# Side-chain chemistry of a minibinder against an oomycete GST C-terminal domain-containing protein

A surface that mixes charged and nonpolar groups poses a double problem: a binder must cover the nonpolar patches without leaving nearby charges stripped of water and unpaired. The target here, a GST C-terminal domain-containing protein from Oomycota, presented such a site, built mostly of helices with strands at one end. Everything said below about structures and binding comes from computational prediction, not measurement.

Target sequence: MSVSLDQSADAEFLRFVGRFCGVNLGSAATGRLRVRLGKSTELYEASTIAKYLARFADREHELLGQSPFERAQVAMWIDFARGIQRCPPSASSSHWQVLETSLQQKTYLAANRVTLADAALFWTLHAAVRGFTPAQRDQFSNLVRWFDQVQHTVGVRGFRNVDVIDLQHKPIAFTA

Starting 63-residue minibinder: MPKKSDDEYKFLQEFEDFLAKSFLKFLKIRKKSGDKDEGETFEEAFEKFLEEELEKFLKKYRR

Computed backbone of the complex, before any changes:
């Protein structure tokens, strides 16, 4: 595998996914965003490369789904994450509501463990969740709970461009 | 780690697109049907749905 990364948003997403998968991609820009897989196969699209990183790390079943149900959900959520990245800002709250509803009775998006679905959506949403008001944290409480769970996961915790947000420190008046 | 050919990556892309679209289709069907999940989990219902869809998808590759 030969990897070339630039300084684009997609390259930063892939550096994050690389760390999540346990694949070291480095932090320096080394050329145009591309992954070469031998003599003639080159990958350019970020979601395709992200899934390949999970396969390269030998974690395909863990991170991309083991059952057909898990695999379908992981694939769908990755597409959803990419769609958010291209949506106008006016559609952001409708996307948060989709996640809020889906997470009502789930710890993670696609399986009973963390997958690439969670990593992709976590990266996509970290700036928005960081900016949530207390009212938004209450309105999207399942999303916030999920985000908090994911940000403490090995491979996610401590990535330098995504500082851990203190979502567990609530006003003490609510603990009685 | 085994390397994949261009044809294998094309199949993977089509299969993953099929999976994503199948899940979205299932959600639309489930939303119209309402909460009729007594005795069968959401996951069990989807897997049955997907098995039917998968047979159609795989027929494209059994030429």
């Amino acid at each position: 595998m030969s990897v070339s990364l630039d300084q684009s948003a997609d390259a930063e997403f892939l550096r994050f996914v690389g760390r999540f998968c346990g694949v070291n991609l480095g932090s320096a820009a080394t050329g145009r965003l591309r992954v070469r897989l031998g003599k003639s196969t080159e990958l350019y699209e970020a979601s395709t490369i992200a899934k390949y990183l999970a396969r390269f790390a030998d974690r395909e079943h863990e991170l991309l789904g083991q059952s057909p149900f898990e695999r379908a959900q992981v694939a769908m959520w990755i597409d959803f994450a990419r769609g958010i990245q291209r949506c106008p800002p006016s559609a952001s709250s409708s996307h948060w509501q989709v996640l809020e509803t889906s997470l009502q009775q789930k710890t993670y998006l696609a399986a009973n463990r963390v997958t690439l679905a969670d990593a992709a959506l976590f990266w996509t949403l970290h700036a928005a969740v960081r900016g949530f008001t207390p009212a938004q944290r209450d309105q999207f409480s399942n999303l916030v709970r999920w985000f908090d769970q994911v940000q403490h996961t090995v491979g996610v915790r401590g990535f330098r461009n995504v500082d851990v947000i203190d979502l567990q420190h609530k006003p003490i008046a609510f603990t009685a | 780690m085994p390397k994949k050919s261009d044809d294998e990556y094309k199949f993977l892309q089509e299969f993953e697109d099929f999976l994503a679209k199948s899940f979205l289709k299932f959600l639309k069907i489930r939303k119209k049907s309402g909460d009729k999940d007594e005795g069968e989990t959401f996951e069990e219902a989807f897997e049955k749905f997907l098995e039917e869809e998968l047979e159609k998808f795989l027929k494209k590759y059994r030429r």

In the starting model, the binder's first helix ran from target Leu37 and Thr41, past the basic Lys51, Arg55 and Arg71, to a nonpolar patch of Phe69, Ala72, Ala75 and Met76. Its second helix also met target Phe69. A script chose the mutations, all of them in the binder, and each design was compared with its parent, the best design up to that point.

## 1. Phe23Ala

After Phe23Ala, the binder showed a predicted loss in affinity relative to the parent. Phe23, on the first helix, had lain against target Phe69, Gln73 and Met76, whereas the mutant could not be placed reliably on the target. A methyl group probably covered too little of this patch to replace the ring.

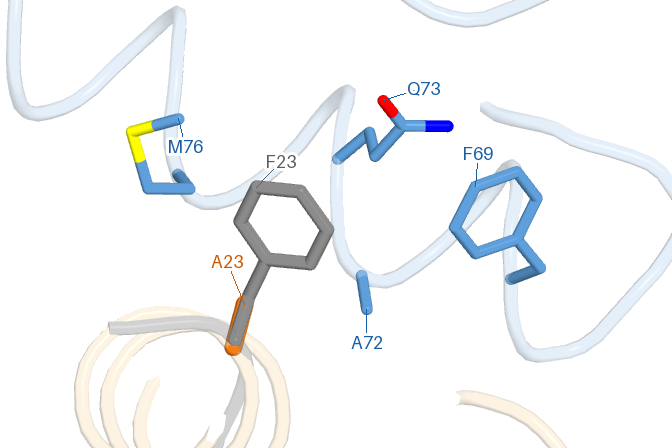
Phe23Ala overlaid on the parent's pose near target Phe69, Gln73 and Met76, with the old side chain gray, the new one orange and target residues blue. Each close-up shows one of several predicted models, with close polar atoms joined by dashes; a bond that most other predictions lack is treated as absent in the text.

## 2. Leu24Phe, Glu43Leu and Leu50Ile

With Leu24Phe, Glu43Leu and Leu50Ile, the binder was predicted to hold the target less firmly. Leu24 had rested on target Met76, while on the second helix Glu43 had met target Phe69 and Leu50 had grazed target Pro68. No dependable binding arrangement emerged, so the loss could not be traced to any one mutation.

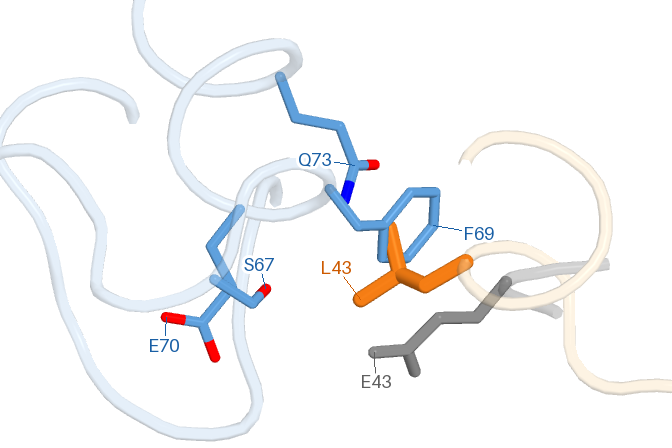
Glu43Leu overlaid on the parent's pose near target Ser67, Phe69, Glu70 and Gln73.

## 3. Leu19His and Phe23Leu

Once Leu19His and Phe23Leu were introduced, the design became a weaker binder in the prediction. Leu19, on the first helix, had contacted target Arg71 and Ala72, and the mutant's placement was uncertain. Either the polar imidazole or the missing aromatic ring at position 23 could have disturbed the nonpolar packing.

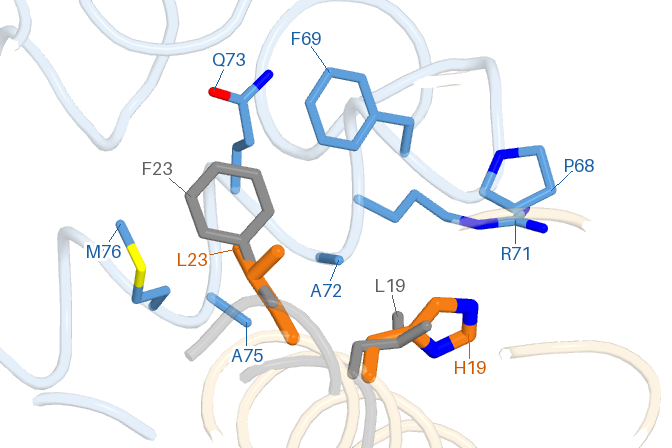
Phe23Leu and Leu19His with target Phe69, Arg71, Ala72 and Met76.

## 4. Met1Ser and Phe23Tyr

After Met1Ser and Phe23Tyr, the binder showed a predicted gain in affinity. Tyr23 kept the ring's contacts with target Phe69, Gln73 and Met76, also reached target Ala72, and formed a hydrogen bond to Gln73. Neither residue at the N-terminus engaged the target consistently, making tyrosine the likelier cause, although it was not tested alone. This design became the parent.

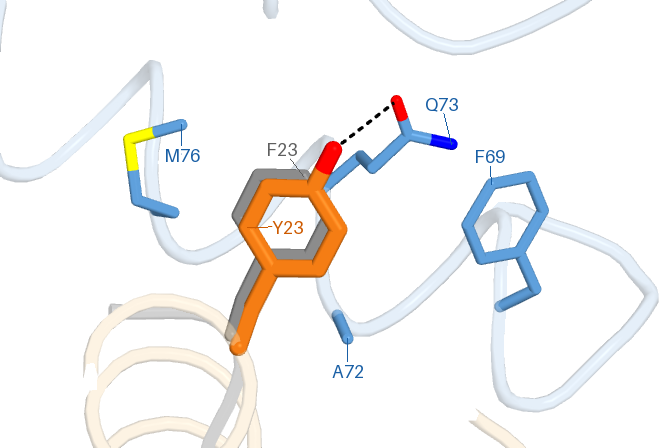
Phe23Tyr with target Phe69, Ala72, Gln73 and Met76.

## 5. Asp6Pro, Glu16Asp and Phe42Leu

With Asp6Pro, Glu16Asp and Phe42Leu, the binder was predicted to hold the target more firmly. Pro6, near the start of the first helix where proline is readily accommodated, stayed against target Thr41 without aspartate's hydrogen bond. The shorter Asp16 retained salt bridges to target Arg55 and Arg71 but not Lys51, and Leu42 took over phenylalanine's contact with target Phe69. Tyr23 also lost its hydrogen bond to target Gln73. These changes did not explain the gain, and all three mutations were carried forward.

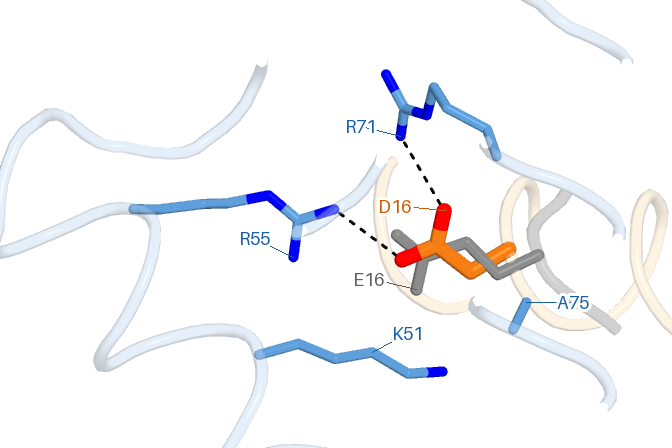
Glu16Asp with target Lys51, Arg55 and Arg71.

## 6. Gln13Met and Asp16Arg

Once Gln13Met and Asp16Arg were introduced, the design was predicted to be a much weaker binder. In the first helix, Gln13 had lain against target Thr48 and Asp16 had paired with target Arg55 and Arg71. The mutant had no trustworthy pose. Repulsion between Arg16 and those arginines was a plausible cause, though Met13 may have contributed.

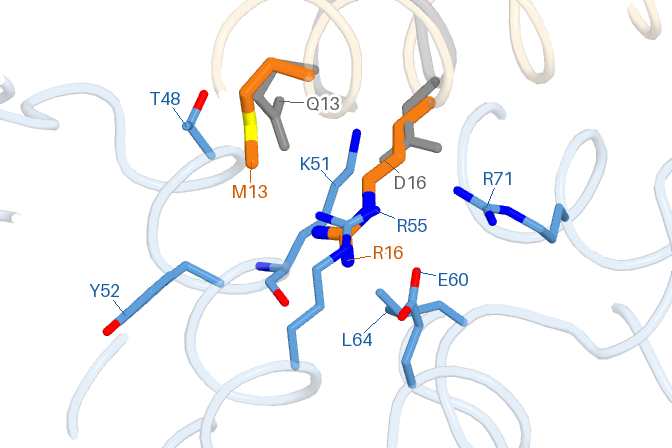
Asp16Arg and Gln13Met overlaid on the parent's pose near target Thr48, Lys51, Arg55 and Arg71.

## 7. Leu19Tyr and Tyr23Ser

After Leu19Tyr and Tyr23Ser, the binder showed a large predicted loss in affinity. Leu19 and Tyr23 had together covered the target surface around Phe69, Arg71, Ala72 and Met76, and their replacements left the complex poorly defined. Serine offered a hydroxyl without a ring, while tyrosine may have crowded position 19; the two effects were not separated.

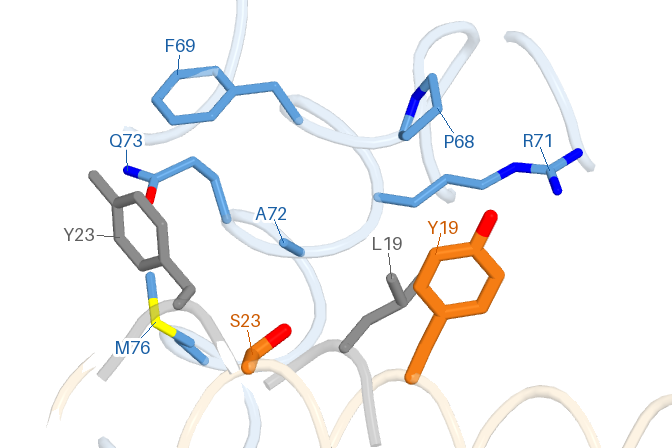
Tyr23Ser and Leu19Tyr with target Phe69, Arg71, Ala72 and Met76.

## 8. Leu24Tyr

With Leu24Tyr, the binder was predicted to hold the target less firmly. Tyr24 preserved the contact with target Met76 and added a hydrogen bond to target Asp79, and binder Asp17 no longer sat close to that like charge. These apparently favorable changes did not account for the loss. An added hydrogen bond was thus no guarantee of a better prediction.

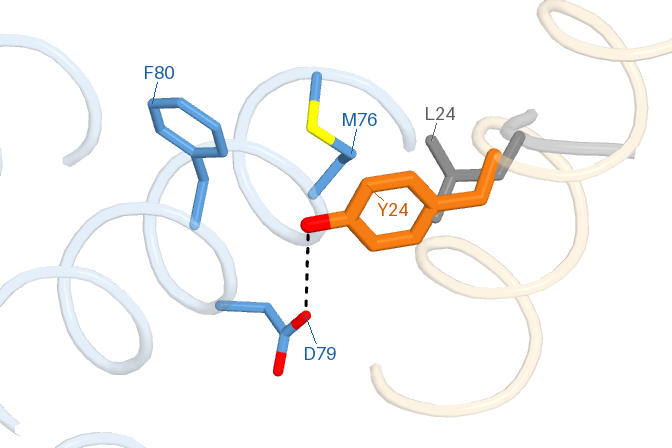
Leu24Tyr with target Met76, Asp79 and Phe80.

## 9. Pro6His, Phe46Met and Glu47Leu

Once Pro6His, Phe46Met and Glu47Leu were introduced, the design became a far weaker binder in the model. His6 still met target Thr41. On the second helix, Met46 kept target Phe69 but lost phenylalanine's contact with Ala72, and Leu47 settled on target Pro68, which glutamate had only brushed. Binder Tyr23 also parted from Phe69, suggesting a loosened nonpolar cluster without singling out a mutation.

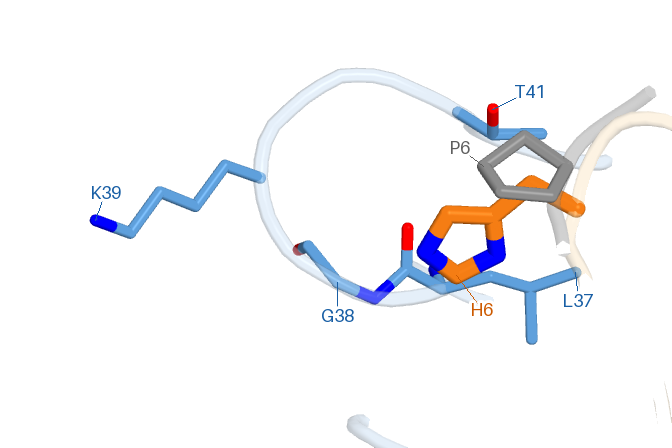
Pro6His with target Leu37, Gly38, Lys39 and Thr41.

## 10. Tyr9Trp and Tyr23Trp

After Tyr9Trp and Tyr23Trp, predicted affinity fell far below the parent's. Trp9, early in the first helix, met target Leu37, Tyr52 and Arg55 as tyrosine had. Trp23 retained target Phe69, Gln73 and Met76 but lost Ala72. So small a change in contacts hardly explained the fall, although the bulkier indole may have fitted poorly at either position.

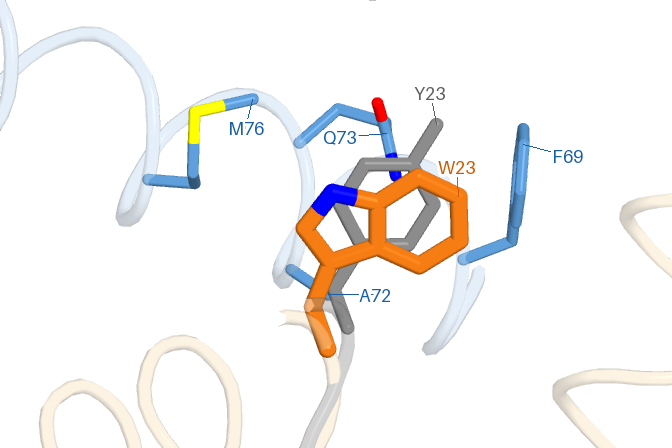
Tyr23Trp with target Phe69, Ala72, Gln73 and Met76.

## 11. Lys4Arg

With Lys4Arg, the binder was predicted to hold the target more firmly. Lys4, in the N-terminal loop, had made only glancing contact with target Glu60, whereas Arg4 formed a salt bridge to it. The guanidinium group's pairing with this carboxylate apparently outweighed its proximity to the positive target Arg55. The mutation was retained.

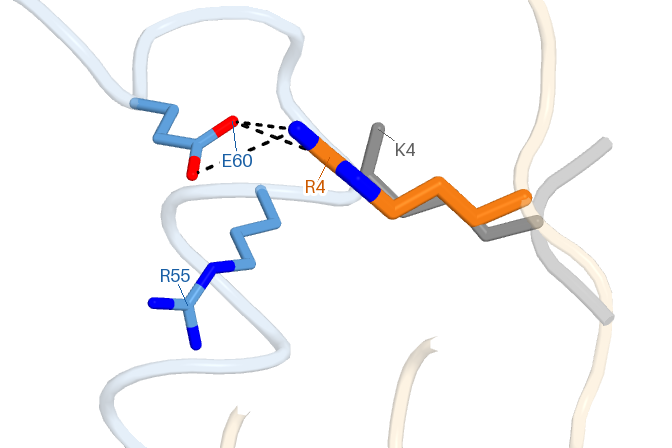
Lys4Arg with target Arg55 and Glu60.

## 12. Tyr9Asp

Once Tyr9Asp was introduced, the design was predicted to be a much weaker binder. Tyr9 had spanned target Leu37, Tyr52 and Arg55, but Asp9 reached only Tyr52 and made no salt bridge to the arginine. The position therefore seemed to need a ring's broad packing surface more than a complementary charge.

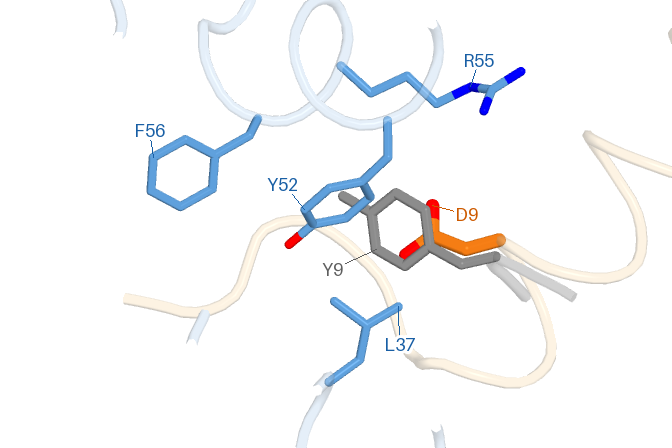
Tyr9Asp with target Leu37, Tyr52, Arg55 and Phe56.

## 13. Lys10Leu and Glu52Pro

After Lys10Leu and Glu52Pro, the binder showed a predicted gain in affinity. Leu10, on the first helix, lay against target Thr41 as lysine had, while position 52 on the second helix made no lasting target contact in either form. Leucine may have covered the threonine at a lower desolvation cost, or proline may have altered its helix; the contacts did not distinguish these possibilities. Both mutations passed into the new parent.

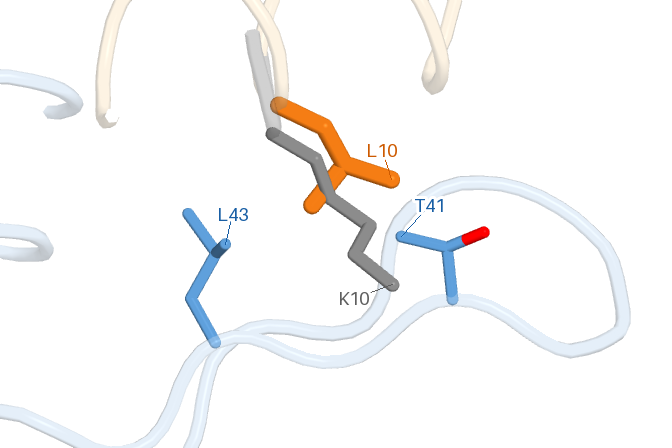
Lys10Leu with target Thr41 and Leu43.

## 14. Pro2Ser and Phe15Leu

With Pro2Ser and Phe15Leu, the binder was predicted to hold the target about as firmly as the parent, which was kept. Position 2, in the N-terminal loop, remained unengaged. On the first helix, Leu15 only skimmed target Arg71, against which phenylalanine had packed, and binder Leu19 also lost that contact. Packing on this arginine appeared to contribute little.

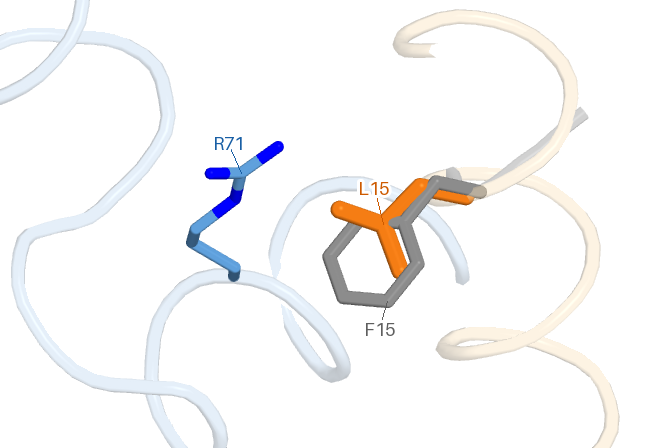
Phe15Leu with target Arg71.

## 15. Lys3Asn and Phe15Leu

Once Lys3Asn and Phe15Leu were introduced, the design was neither appreciably tighter nor weaker in the prediction. Loop position 3 had no stable target partner before or after. Packing of binder residues 15 and 19 on target Arg71 again receded, and binder Gln13 lost a hydrogen bond to target Thr48, at no evident net cost. Neither mutation was kept.

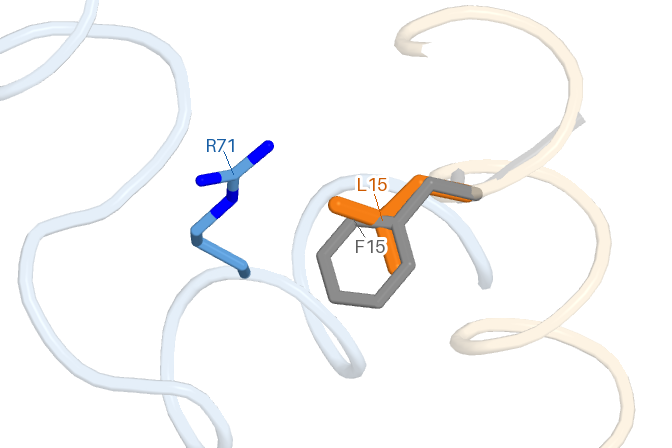
Phe15Leu beside target Arg71.

## 16. Glu38Lys

After Glu38Lys, the binder showed approximate parity with the parent in predicted affinity. Neither side chain, in the loop between the binder's helices, contacted the target consistently, which probably explained why reversing the charge mattered so little. Glu38 stayed.

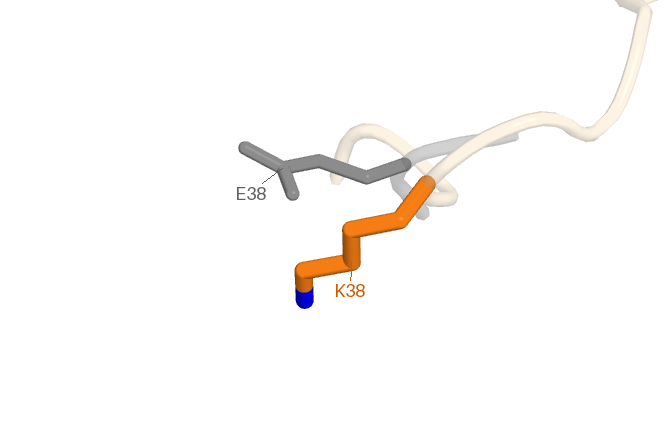
Glu38Lys, with no target residue near enough to be drawn.

## 17. Arg4His

With Arg4His, the binder was predicted to hold the target about as firmly. His4 replaced the salt bridge to target Glu60 with a hydrogen bond and removed the like-charge approach to target Arg55. Weaker attraction may have been offset by less repulsion, suggesting that engaging Glu60 did not require a full positive charge. The parent kept Arg4.

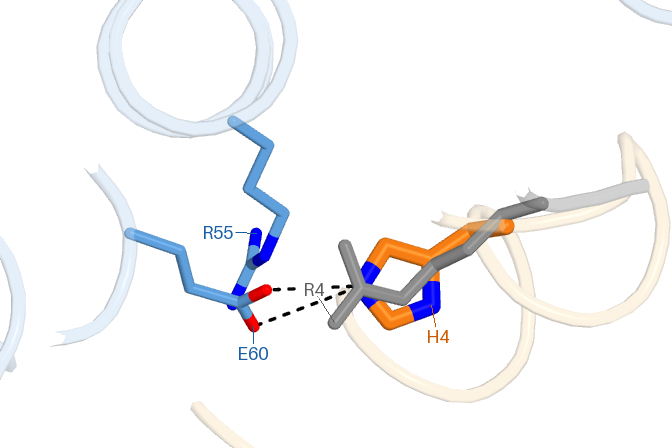
Arg4His with target Arg55 and Glu60.

## 18. Phe15Leu and Lys31Glu

Once Phe15Leu and Lys31Glu were introduced, the design was modelled as neither a clearly tighter nor a clearly weaker binder. Position 31, late in the first helix, had no regular target contact with either charge. Leu15 again only grazed target Arg71 and Leu19 withdrew from it, reinforcing the view that this packing was dispensable. The parent was unchanged.

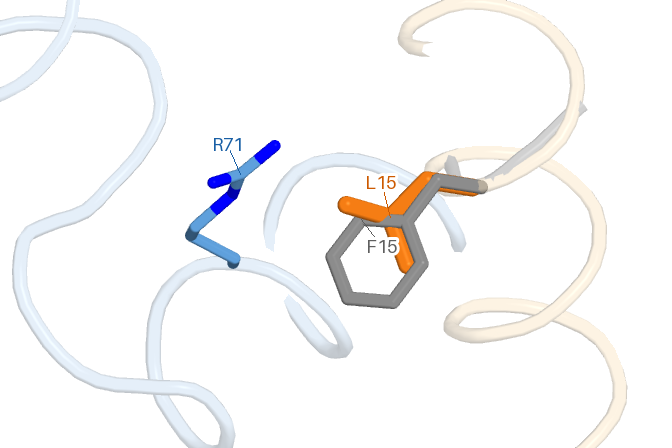
Phe15Leu next to target Arg71.

## 19. Pro2Ser

After Pro2Ser, predicted affinity was roughly level with the parent's. Neither proline nor serine engaged the target steadily. This made it unlikely that serine had masked a cost of Phe15Leu in design 14. The mutation was not adopted.

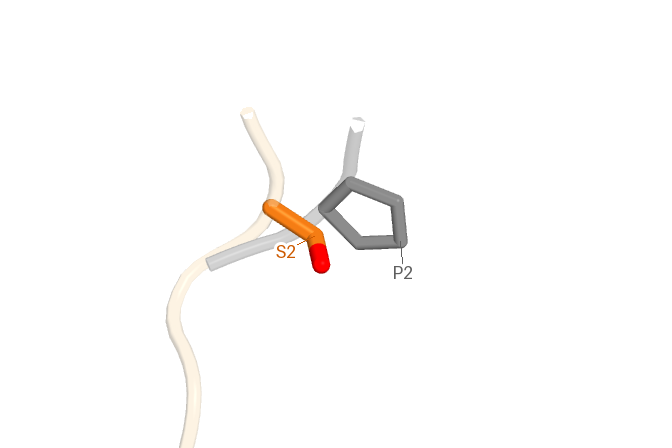
Pro2Ser, with no target residue close enough to be shown.

## The resulting design and the preferences of the site

Design 13 was the best overall, carrying Met1Ser, Lys4Arg, Asp6Pro, Lys10Leu, Glu16Asp, Phe23Tyr, Phe42Leu and Glu52Pro. Its interface was modelled with confidence, and it was predicted to bind far more strongly than the starting design.

Final sequence: SPKRSPDEYLFLQEFDDFLAKSYLKFLKIRKKSGDKDEGETLEEAFEKFLEPELEKFLKKYRR

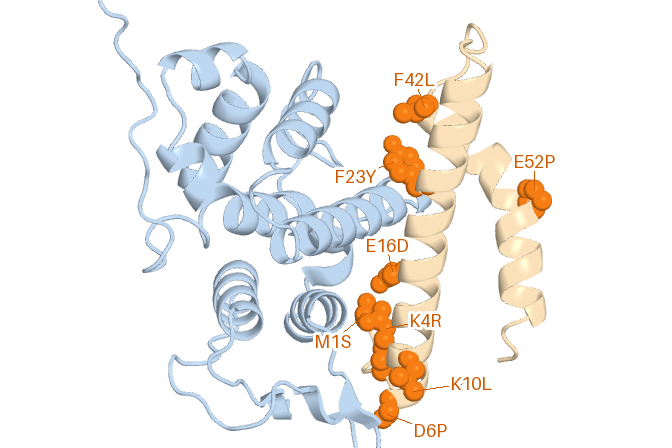
The whole final complex, with the target pale blue, the binder pale orange and side chains that differ from the start as orange spheres.

The predictions favored a binder with an aromatic residue at each end of its contact surface: Tyr9 against target Leu37, Tyr52 and Arg55, and Tyr23 against target Phe69, Ala72, Gln73 and Met76. Binder Leu19, Ala20, Leu24, Leu42 and Phe46 completed the nonpolar cover around the latter. Between the rings, the favored designs held a carboxylate at position 16, facing target Arg55 and Arg71. At the N-terminal end, arginine or histidine at position 4 engaged target Glu60, while Pro6 and Leu10, each introduced alongside other mutations, covered target Thr41. Binder positions 2, 3, 15, 31 and 38 tolerated the substitutions tried.

On their own, aspartate at binder position 9, alanine at 23 and tyrosine at 24 each lowered predicted affinity. Evidence from combined mutations also argued, less conclusively, against arginine at 16, histidine or tyrosine at 19, methionine at 46, and tryptophan at the two aromatic anchors. Overall, the predictions favored medium-sized rings on the target's nonpolar patches, with complementary polar groups at its charges.